Q: One glutamine on a target helix is hydrogen-bonded by two different loops of the starting nanobody. The target is a DUF370 domain-containing protein from a Clostridiales bacterium.

Target sequence: MFLHAGNNVSVRKKDIVGIFDLDSASLVKTTRSFLTIAQQEGRVVNISAELPKSFIVTECKQGVTVYISPISAATLAERSKEMYVESK

Starting nanobody: EVQLQASGGGFVQPGGSLRLSCAASGSTISNLSMGWFRQAPGKEREFVSAIDSGPNGYSYYADSVKGRFTISRDNSKNTVYLQMNSLRAEDTATYYCAPTIGGVNLLGADYWGQGTQVTVSS

Computed backbone of the complex, before any changes:
Amino acid sequence: MFLHAGNNVSVRKKDIVGIFDLDSASLVKTTRSFLTIAQQEGRVVNISAELPKSFIVTECKQGVTVYISPISAATLAERSKEMYVESK
Amino acid sequence: EVQLQASGGGFVQPGGSLRLSCAASGSTISNLSMGWFRQAPGKEREFVSAIDSGPNGYSYYADSVKGRFTISRDNSKNTVYLQMNSLRAEDTATYYCAPTIGGVNLLGADYWGQGTQVTVSS
């Protein structure tokens, strides 16, 4: 089961830790620090040239990856509900 | 801690061009997405442009500057540039650079520095 995060990028729903609105979540200093460290460590995937609206935090055995998506967090959350039952 | 210095502003007539520079010291910015923001007196600060790190990264532009402004970077000089062409009176503002994701200043709302003034007037 996969969540489509834009521009032919899909993430495994089971790996999703959270889906966050970029503008509101980044008001918190610890969130900004997390994103900065993730960038510095090469763990950020930029999905498209459209201005980002959300980020998706994933975690698996290989570690944490942050996807920067032009799709709103609300839309991504709605999409994740449509398919999460099938993966479990 | 990274220190950022924006420069290259000035007075220019409508239709003119300027090139802004954002030089970093104290830390490398080669792995960071970097952006330009601007603020005119009495207005809120707004996003102008950003460039991702890496060879396959994206460049982003506010709708008001698309086709006129071009962002670039030179990691060997630890510097980001904003080439501003076809300037208009509405581009008059103080311009700031910062590490960013999208339109978000990752240093926080209080860490902007001095900026560089761009004035477009006939």

Where does that glutamine fit in?

A: It is the target's Gln39, bonded to the binder's Ser33 in CDR1 and Thr100 in CDR3. Numbering runs sequentially along each chain, with no antibody scheme. Every structure and outcome here comes from computer prediction, with nothing measured in an assay. Each mutant is compared with the working design, the best one so far.

Q: Consider G102T/L107H in CDR3. Gly102 grazes the target's Leu22, Leu51 and Pro52, and Leu107 grazes its Arg32. Does this raise, lower or preserve predicted binding?

A: It lowers it sharply, and no reliable pose emerges. Threonine may crowd a spot that glycine fits, but the two swaps cannot be separated here.

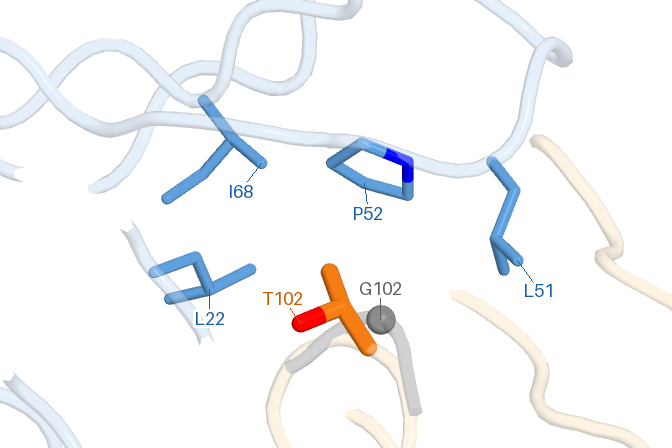
The G102T swap near Leu22, Leu51, Pro52 and Ile68, with the old side chain gray, the new one orange and target residues blue. These views use one predicted model apiece and draw its polar contacts as dashes; a bond that most other predictions lack is treated as absent in the text.

Q: In CDR2, Asp52 rests against the target's Asn46 and hydrogen-bonds to it. In CDR3, Ile101 sits among the target's Leu22, Leu35, Gln39 and Ile68. How does D52G/I101L fare in the predictions?

A: It fares worse. Leu101 keeps the same neighbors, but Gly52 lets go of Asn46. The binder also loses Thr100's bond to Gln39 and Leu106's contact with Leu35. Either swap could be loosening the fit.

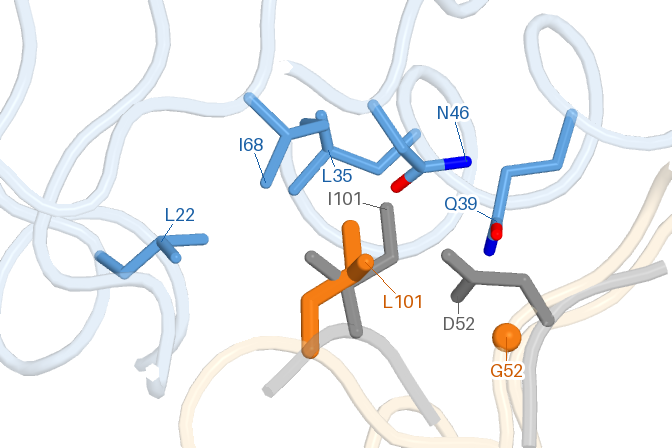
D52G/I101L with the target's Leu22, Leu35, Gln39, Asn46 and Ile68.

Q: Thr100 bonds to the target's Gln39 through its backbone. Is predicted binding improved by T100H?

A: It appears not; it worsens greatly, and the binder's placement becomes uncertain. Histidine has the same backbone atoms, so its larger ring may be upsetting the loop's shape.

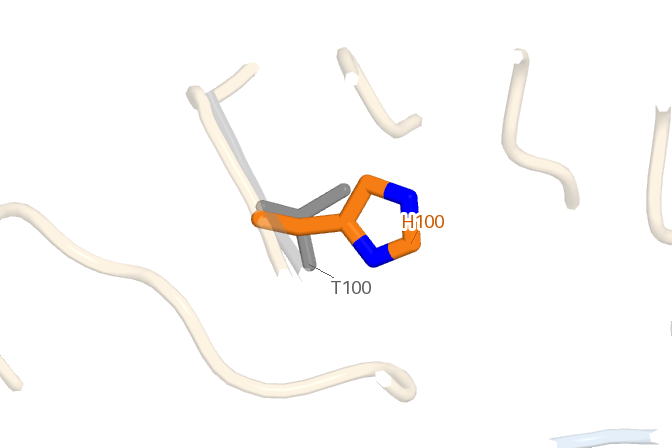
The T100H swap, with no target residue near enough to draw.

Q: With D52T replacing the aspartate that bonds to the target's Asn46, is the binder expected to hold more firmly?

A: Yes, more firmly, and this mutant becomes the working design. Thr52 still lies against Asn46, though the hydrogen bond is gone. A compact, neutral side chain may suit this spot better than a charge, which is costly to strip of water.

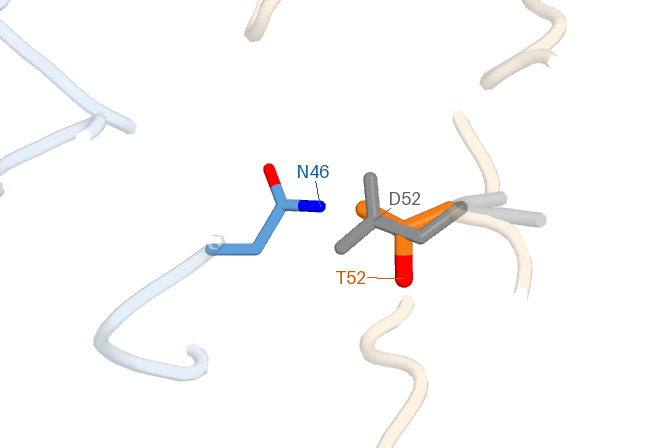
D52T beside the target's Asn46.

Q: Ala109 in CDR3 has no lasting contact with the target. Does A109P retain less predicted affinity than the working design?

A: No, it retains about the same. Pro109 also stays off the target, and the loop seems to tolerate its rigid ring. The swap is not kept.

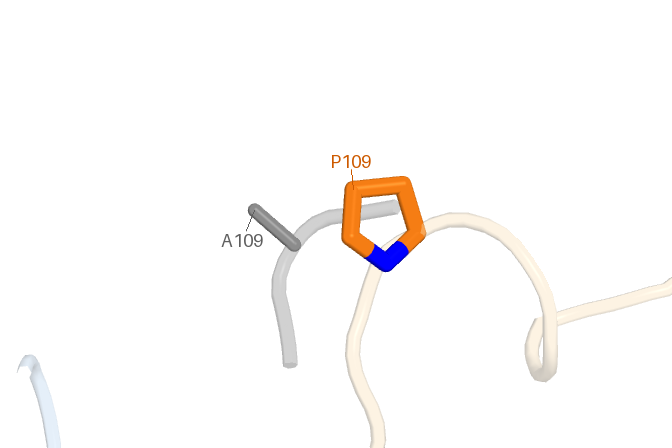
The A109P swap, with no target residue within drawing range.

Q: Consider L106Y, where the CDR3 leucine leans on the target's Leu35. Does computed binding rise, fall or hold?

A: It falls steeply. Tyr106 reaches the target's Arg32, Leu35, Thr36 and Gln39, even hydrogen-bonding to Gln39, while the binder's Leu32 loses contact with Gln40. The bulky ring may shift the binder along this helix, so extra contacts need not mean a better fit.

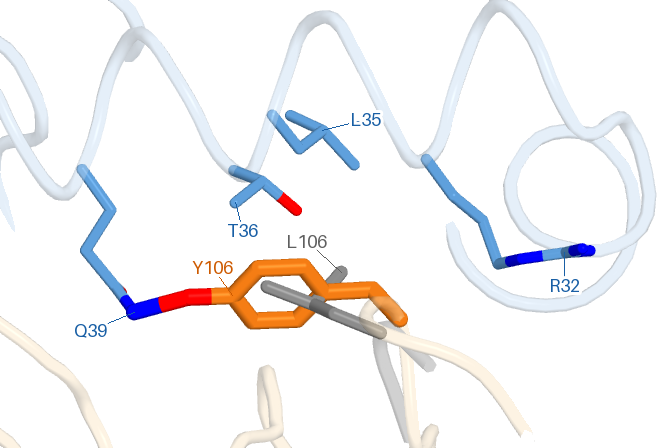
L106Y with the target's Arg32, Leu35, Thr36 and Gln39.

Q: How does G102E fare in the predictions, changing only the glycine that skims the target's Leu22, Leu51 and Pro52?

A: Far worse, with no dependable pose. Glutamate brings bulk and charge to a greasy patch. Glycine may be needed for its small size or for the backbone angles it allows.

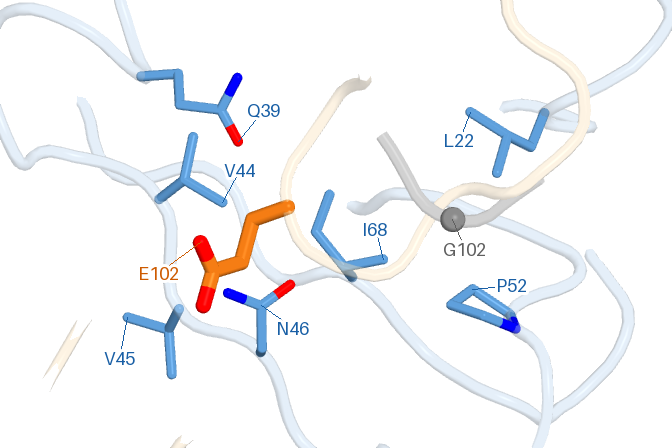
The G102E mutant laid onto the earlier design's pose, with target residues including Leu22, Val44, Asn46, Pro52 and Ile68.

Q: The binder's Leu32 lies against the target's Gln39 and Gln40, and Thr100's backbone bonds to Gln39. Is modelled binding improved by L32M/T100Y?

A: It appears not; it is much worse, and the complex cannot be placed with confidence. Another ring at position 100 could account for that, so methionine's own effect remains unknown.

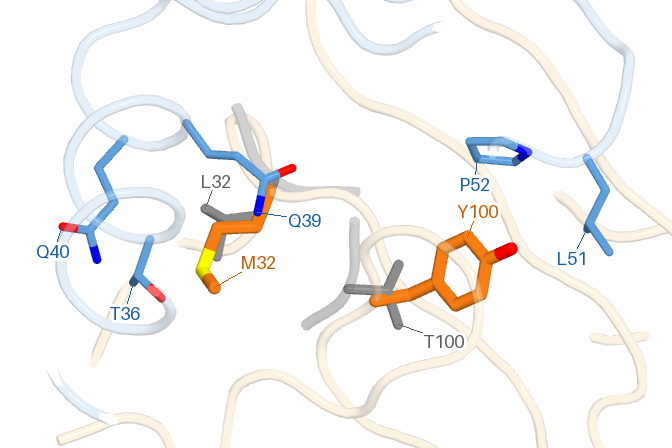
L32M/T100Y with the target's Thr36, Gln39, Gln40, Leu51 and Pro52.

Q: Thr100 keeps its backbone bond to the target's Gln39 with Thr52 in place. On this background, is T100H predicted to hold more firmly?

A: No, far less firmly, again without a trustworthy pose. The CDR2 change evidently does nothing to accommodate histidine here.

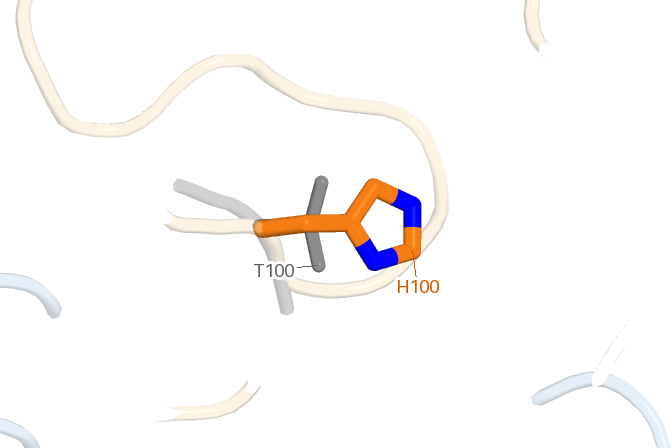
T100H on the Thr52 background, with no target residue close enough to show.

Q: Tyr58 in CDR2 lies along the target's Asn46, Ile47, Ser48 and Ala49, and bonds to the Ile47 backbone. Does Y58T retain less predicted affinity?

A: Yes, much less. Thr58 touches only Ala49. It has a hydroxyl too, but apparently lacks the reach and broad face needed to cover this stretch.

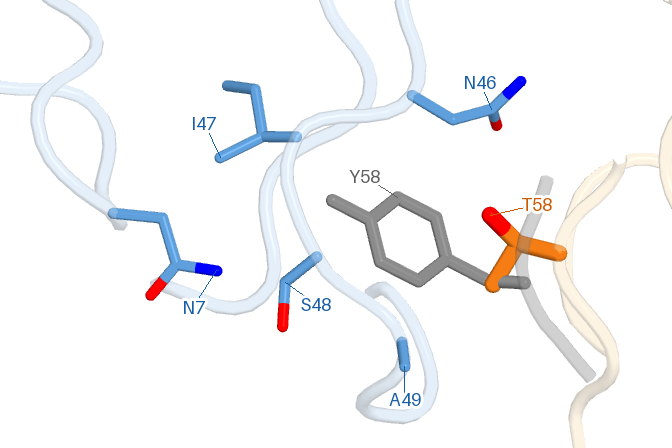
Y58T with the target's Asn7, Asn46, Ile47, Ser48 and Ala49.

Q: Consider V104L, at a CDR3 valine nestled against the target's Leu22 and Ser26. Does it raise, lower or preserve predicted binding?

A: It lowers it greatly. Leu104 has the same partners, and Tyr58 even regains a bond to the target's Asn7 seen in the starting design. The contacts do not explain the drop; perhaps leucine is too long.

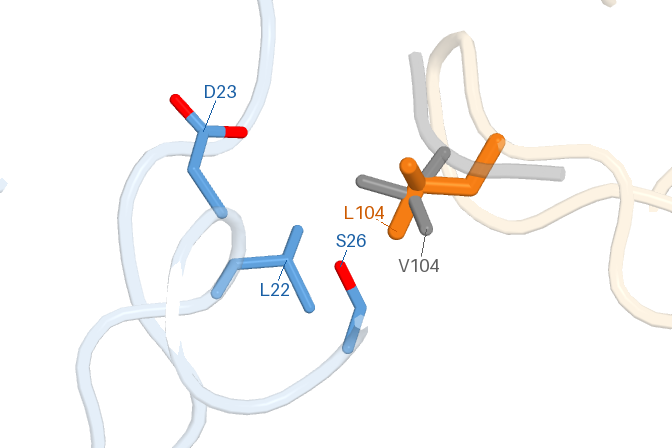
V104L with the target's Leu22, Asp23 and Ser26.

Q: How does I101L fare by itself in the predictions, given that Ile101 sits among the target's Leu22, Leu35, Gln39 and Ile68?

A: Far worse. Leu101 meets all the same residues, so the contacts offer no explanation. Isoleucine branches closer to the backbone, which may fit the pocket or brace the loop better. This swap may also have contributed to the D52G/I101L decline.

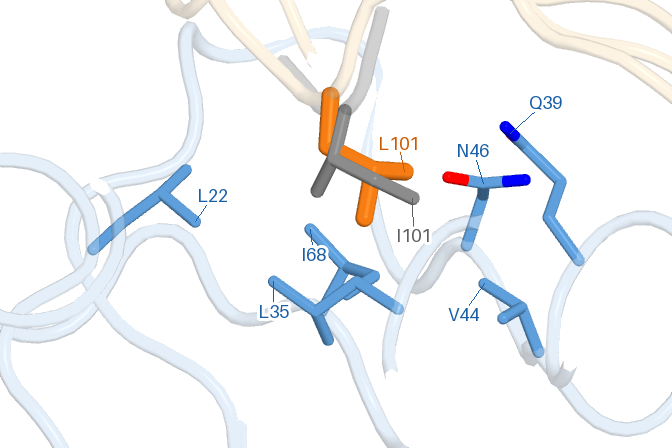
I101L with the target's Leu22, Leu35, Gln39, Val44, Asn46 and Ile68.

Q: Thr52 rests on the target's Asn46. Is predicted binding improved by T52S?

A: It appears not; it worsens substantially. Ser52 only brushes Asn46, and Thr100's backbone bond to Gln39 disappears. Serine lacks just threonine's methyl group, so that group probably fills useful space. Being small and neutral is not enough.

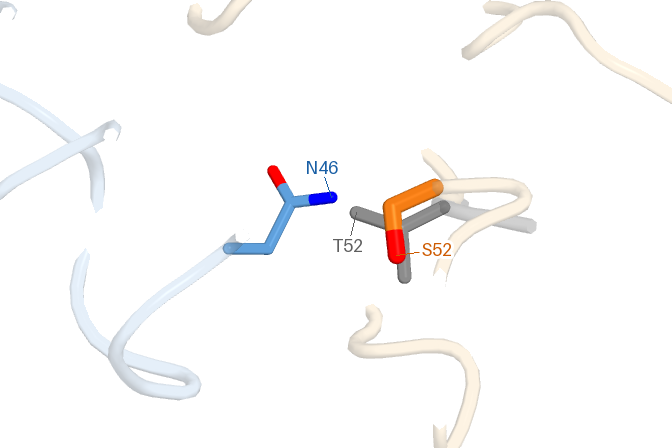
T52S beside the target's Asn46.

Q: With Y58P in place of the tyrosine spanning the target's Asn46 to Ala49, is the binder expected to hold more firmly?

A: No, much less firmly. Pro58 reaches only Ala49, and both the bond to Ile47 and Thr100's bond to Gln39 vanish. As with threonine, losing the aromatic ring's coverage is the likely cause.

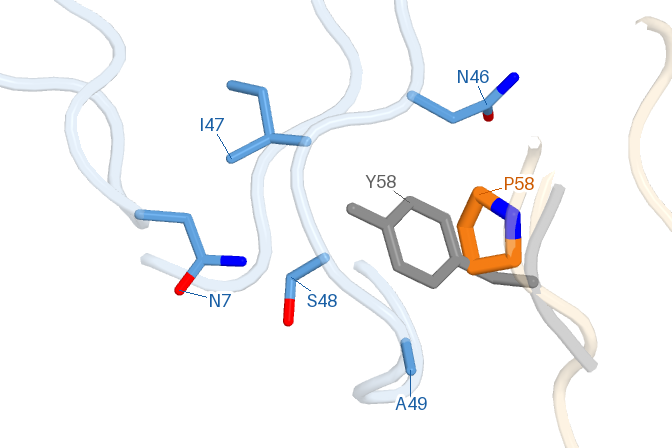
Y58P with the target's Asn7, Asn46, Ile47, Ser48 and Ala49.

Q: Does I101H retain less predicted affinity, replacing the isoleucine held by the target's Leu22, Leu35, Gln39 and Ile68?

A: Yes, far less, and no convincing pose remains. A flat, polar ring is presumably a poor match for a mostly hydrophobic pocket that is selective even between isoleucine and leucine.

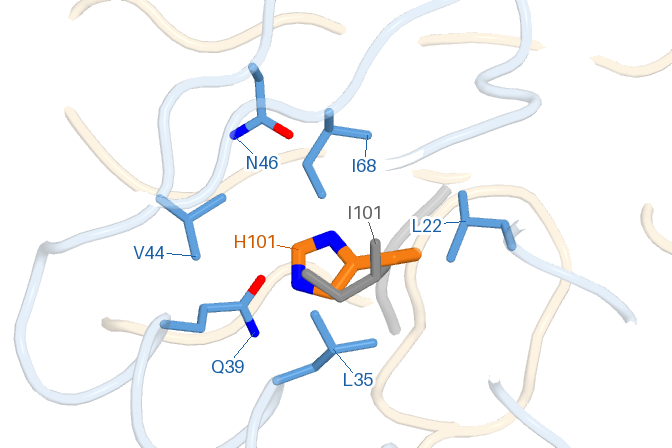
I101H with the target's Leu22, Leu35, Gln39, Val44, Asn46 and Ile68.

Q: Consider N31A/G102S. Asn31 in CDR1 bonds to the backbone of the target's Gln40, and Gly102 lightly touches its Leu22, Leu51 and Pro52. What happens to computed binding?

A: It drops sharply, leaving the pose unresolved. Alanine has no side-chain group to form that bond, and serine adds bulk where glycine may be required. Either could be responsible.

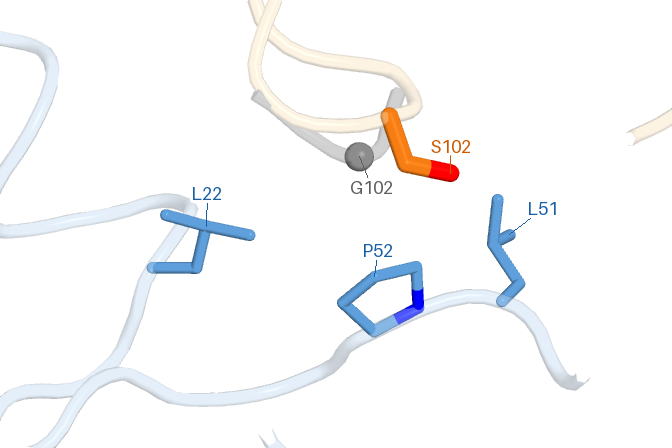
The G102S swap near the target's Leu22, Leu51 and Pro52.

Q: Asn31 bonds to the target's Gln40 backbone, and Leu106 contacts its Leu35. How does N31I/L106F fare in the predictions?

A: Far worse, with no settled placement. Isoleucine removes a polar group, and phenylalanine may crowd the helix as tyrosine seems to. Their separate effects are unknown.

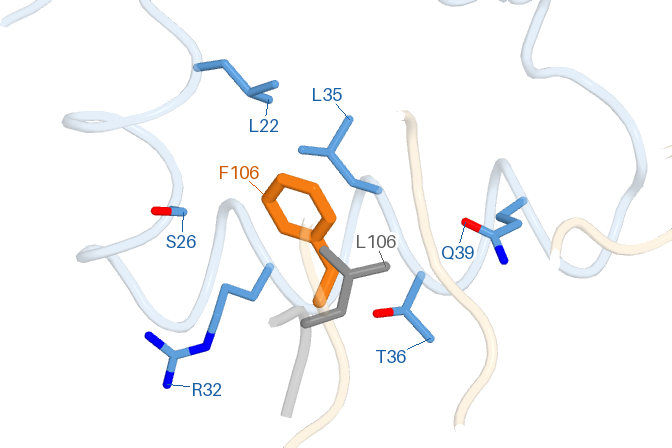
The L106F swap among target residues including Arg32, Leu35, Thr36 and Gln39.

Q: Gly57 in CDR2 makes no consistent target contact, and Asn105 in CDR3 just brushes the target's Arg32. Is predicted binding improved by G57L/N105S?

A: It appears so, and both swaps enter the working design. Leu57 stays off the target and Ser105 still only brushes Arg32, but the binder's Val104 gains contact with the target's Asp23. A subtle loop adjustment is plausible, though neither swap can be credited alone.

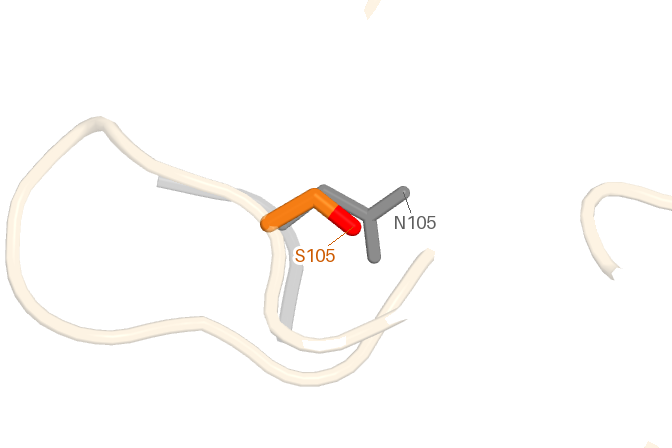
The N105S swap, with no target residue near enough to appear.

Q: Which design comes out best overall?

A: The one carrying D52T/G57L/N105S. It is predicted to bind far better than the starting nanobody, with moderate confidence in the modelled interface.

Final sequence: EVQLQASGGGFVQPGGSLRLSCAASGSTISNLSMGWFRQAPGKEREFVSAITSGPNLYSYYADSVKGRFTISRDNSKNTVYLQMNSLRAEDTATYYCAPTIGGVSLLGADYWGQGTQVTVSS

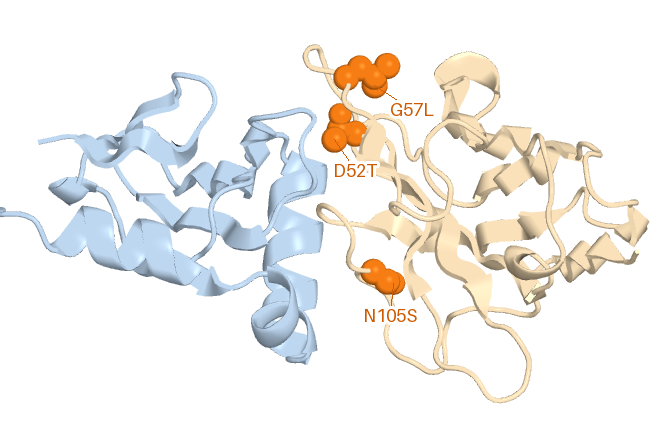
The whole final complex, with the target pale blue, the binder pale orange and the side chains that differ from the start as orange spheres.

Q: What does this target want from a binder?

A: The predictions favor a closely fitted CDR3. Ile101 sits among the target's Leu22, Leu35, Val44 and Ile68, Val104 meets its Leu22, Asp23 and Ser26, and Leu106 lies on its Leu35 and Thr36. These positions favor aliphatic side chains of particular shapes, alongside glycine at 102 and threonine at 100, whose backbone bonds to the target's Gln39.

In CDR2, they favor threonine at 52 against the target's Asn46, and tyrosine at 58 along its Asn46 to Ala49. The binder's Asn31, Leu32 and Ser33 engage the target's Gln39 and Gln40, while framework Phe47 and Tyr60 cover the target loop around Leu51, though none of these is changed on its own.

The predictions argue against rings at binder positions 100, 101 and 106, leucine at 101 or 104, replacing Gly102, and shrinking Thr52 or Tyr58. They favor keeping that core intact and making further changes at its edges.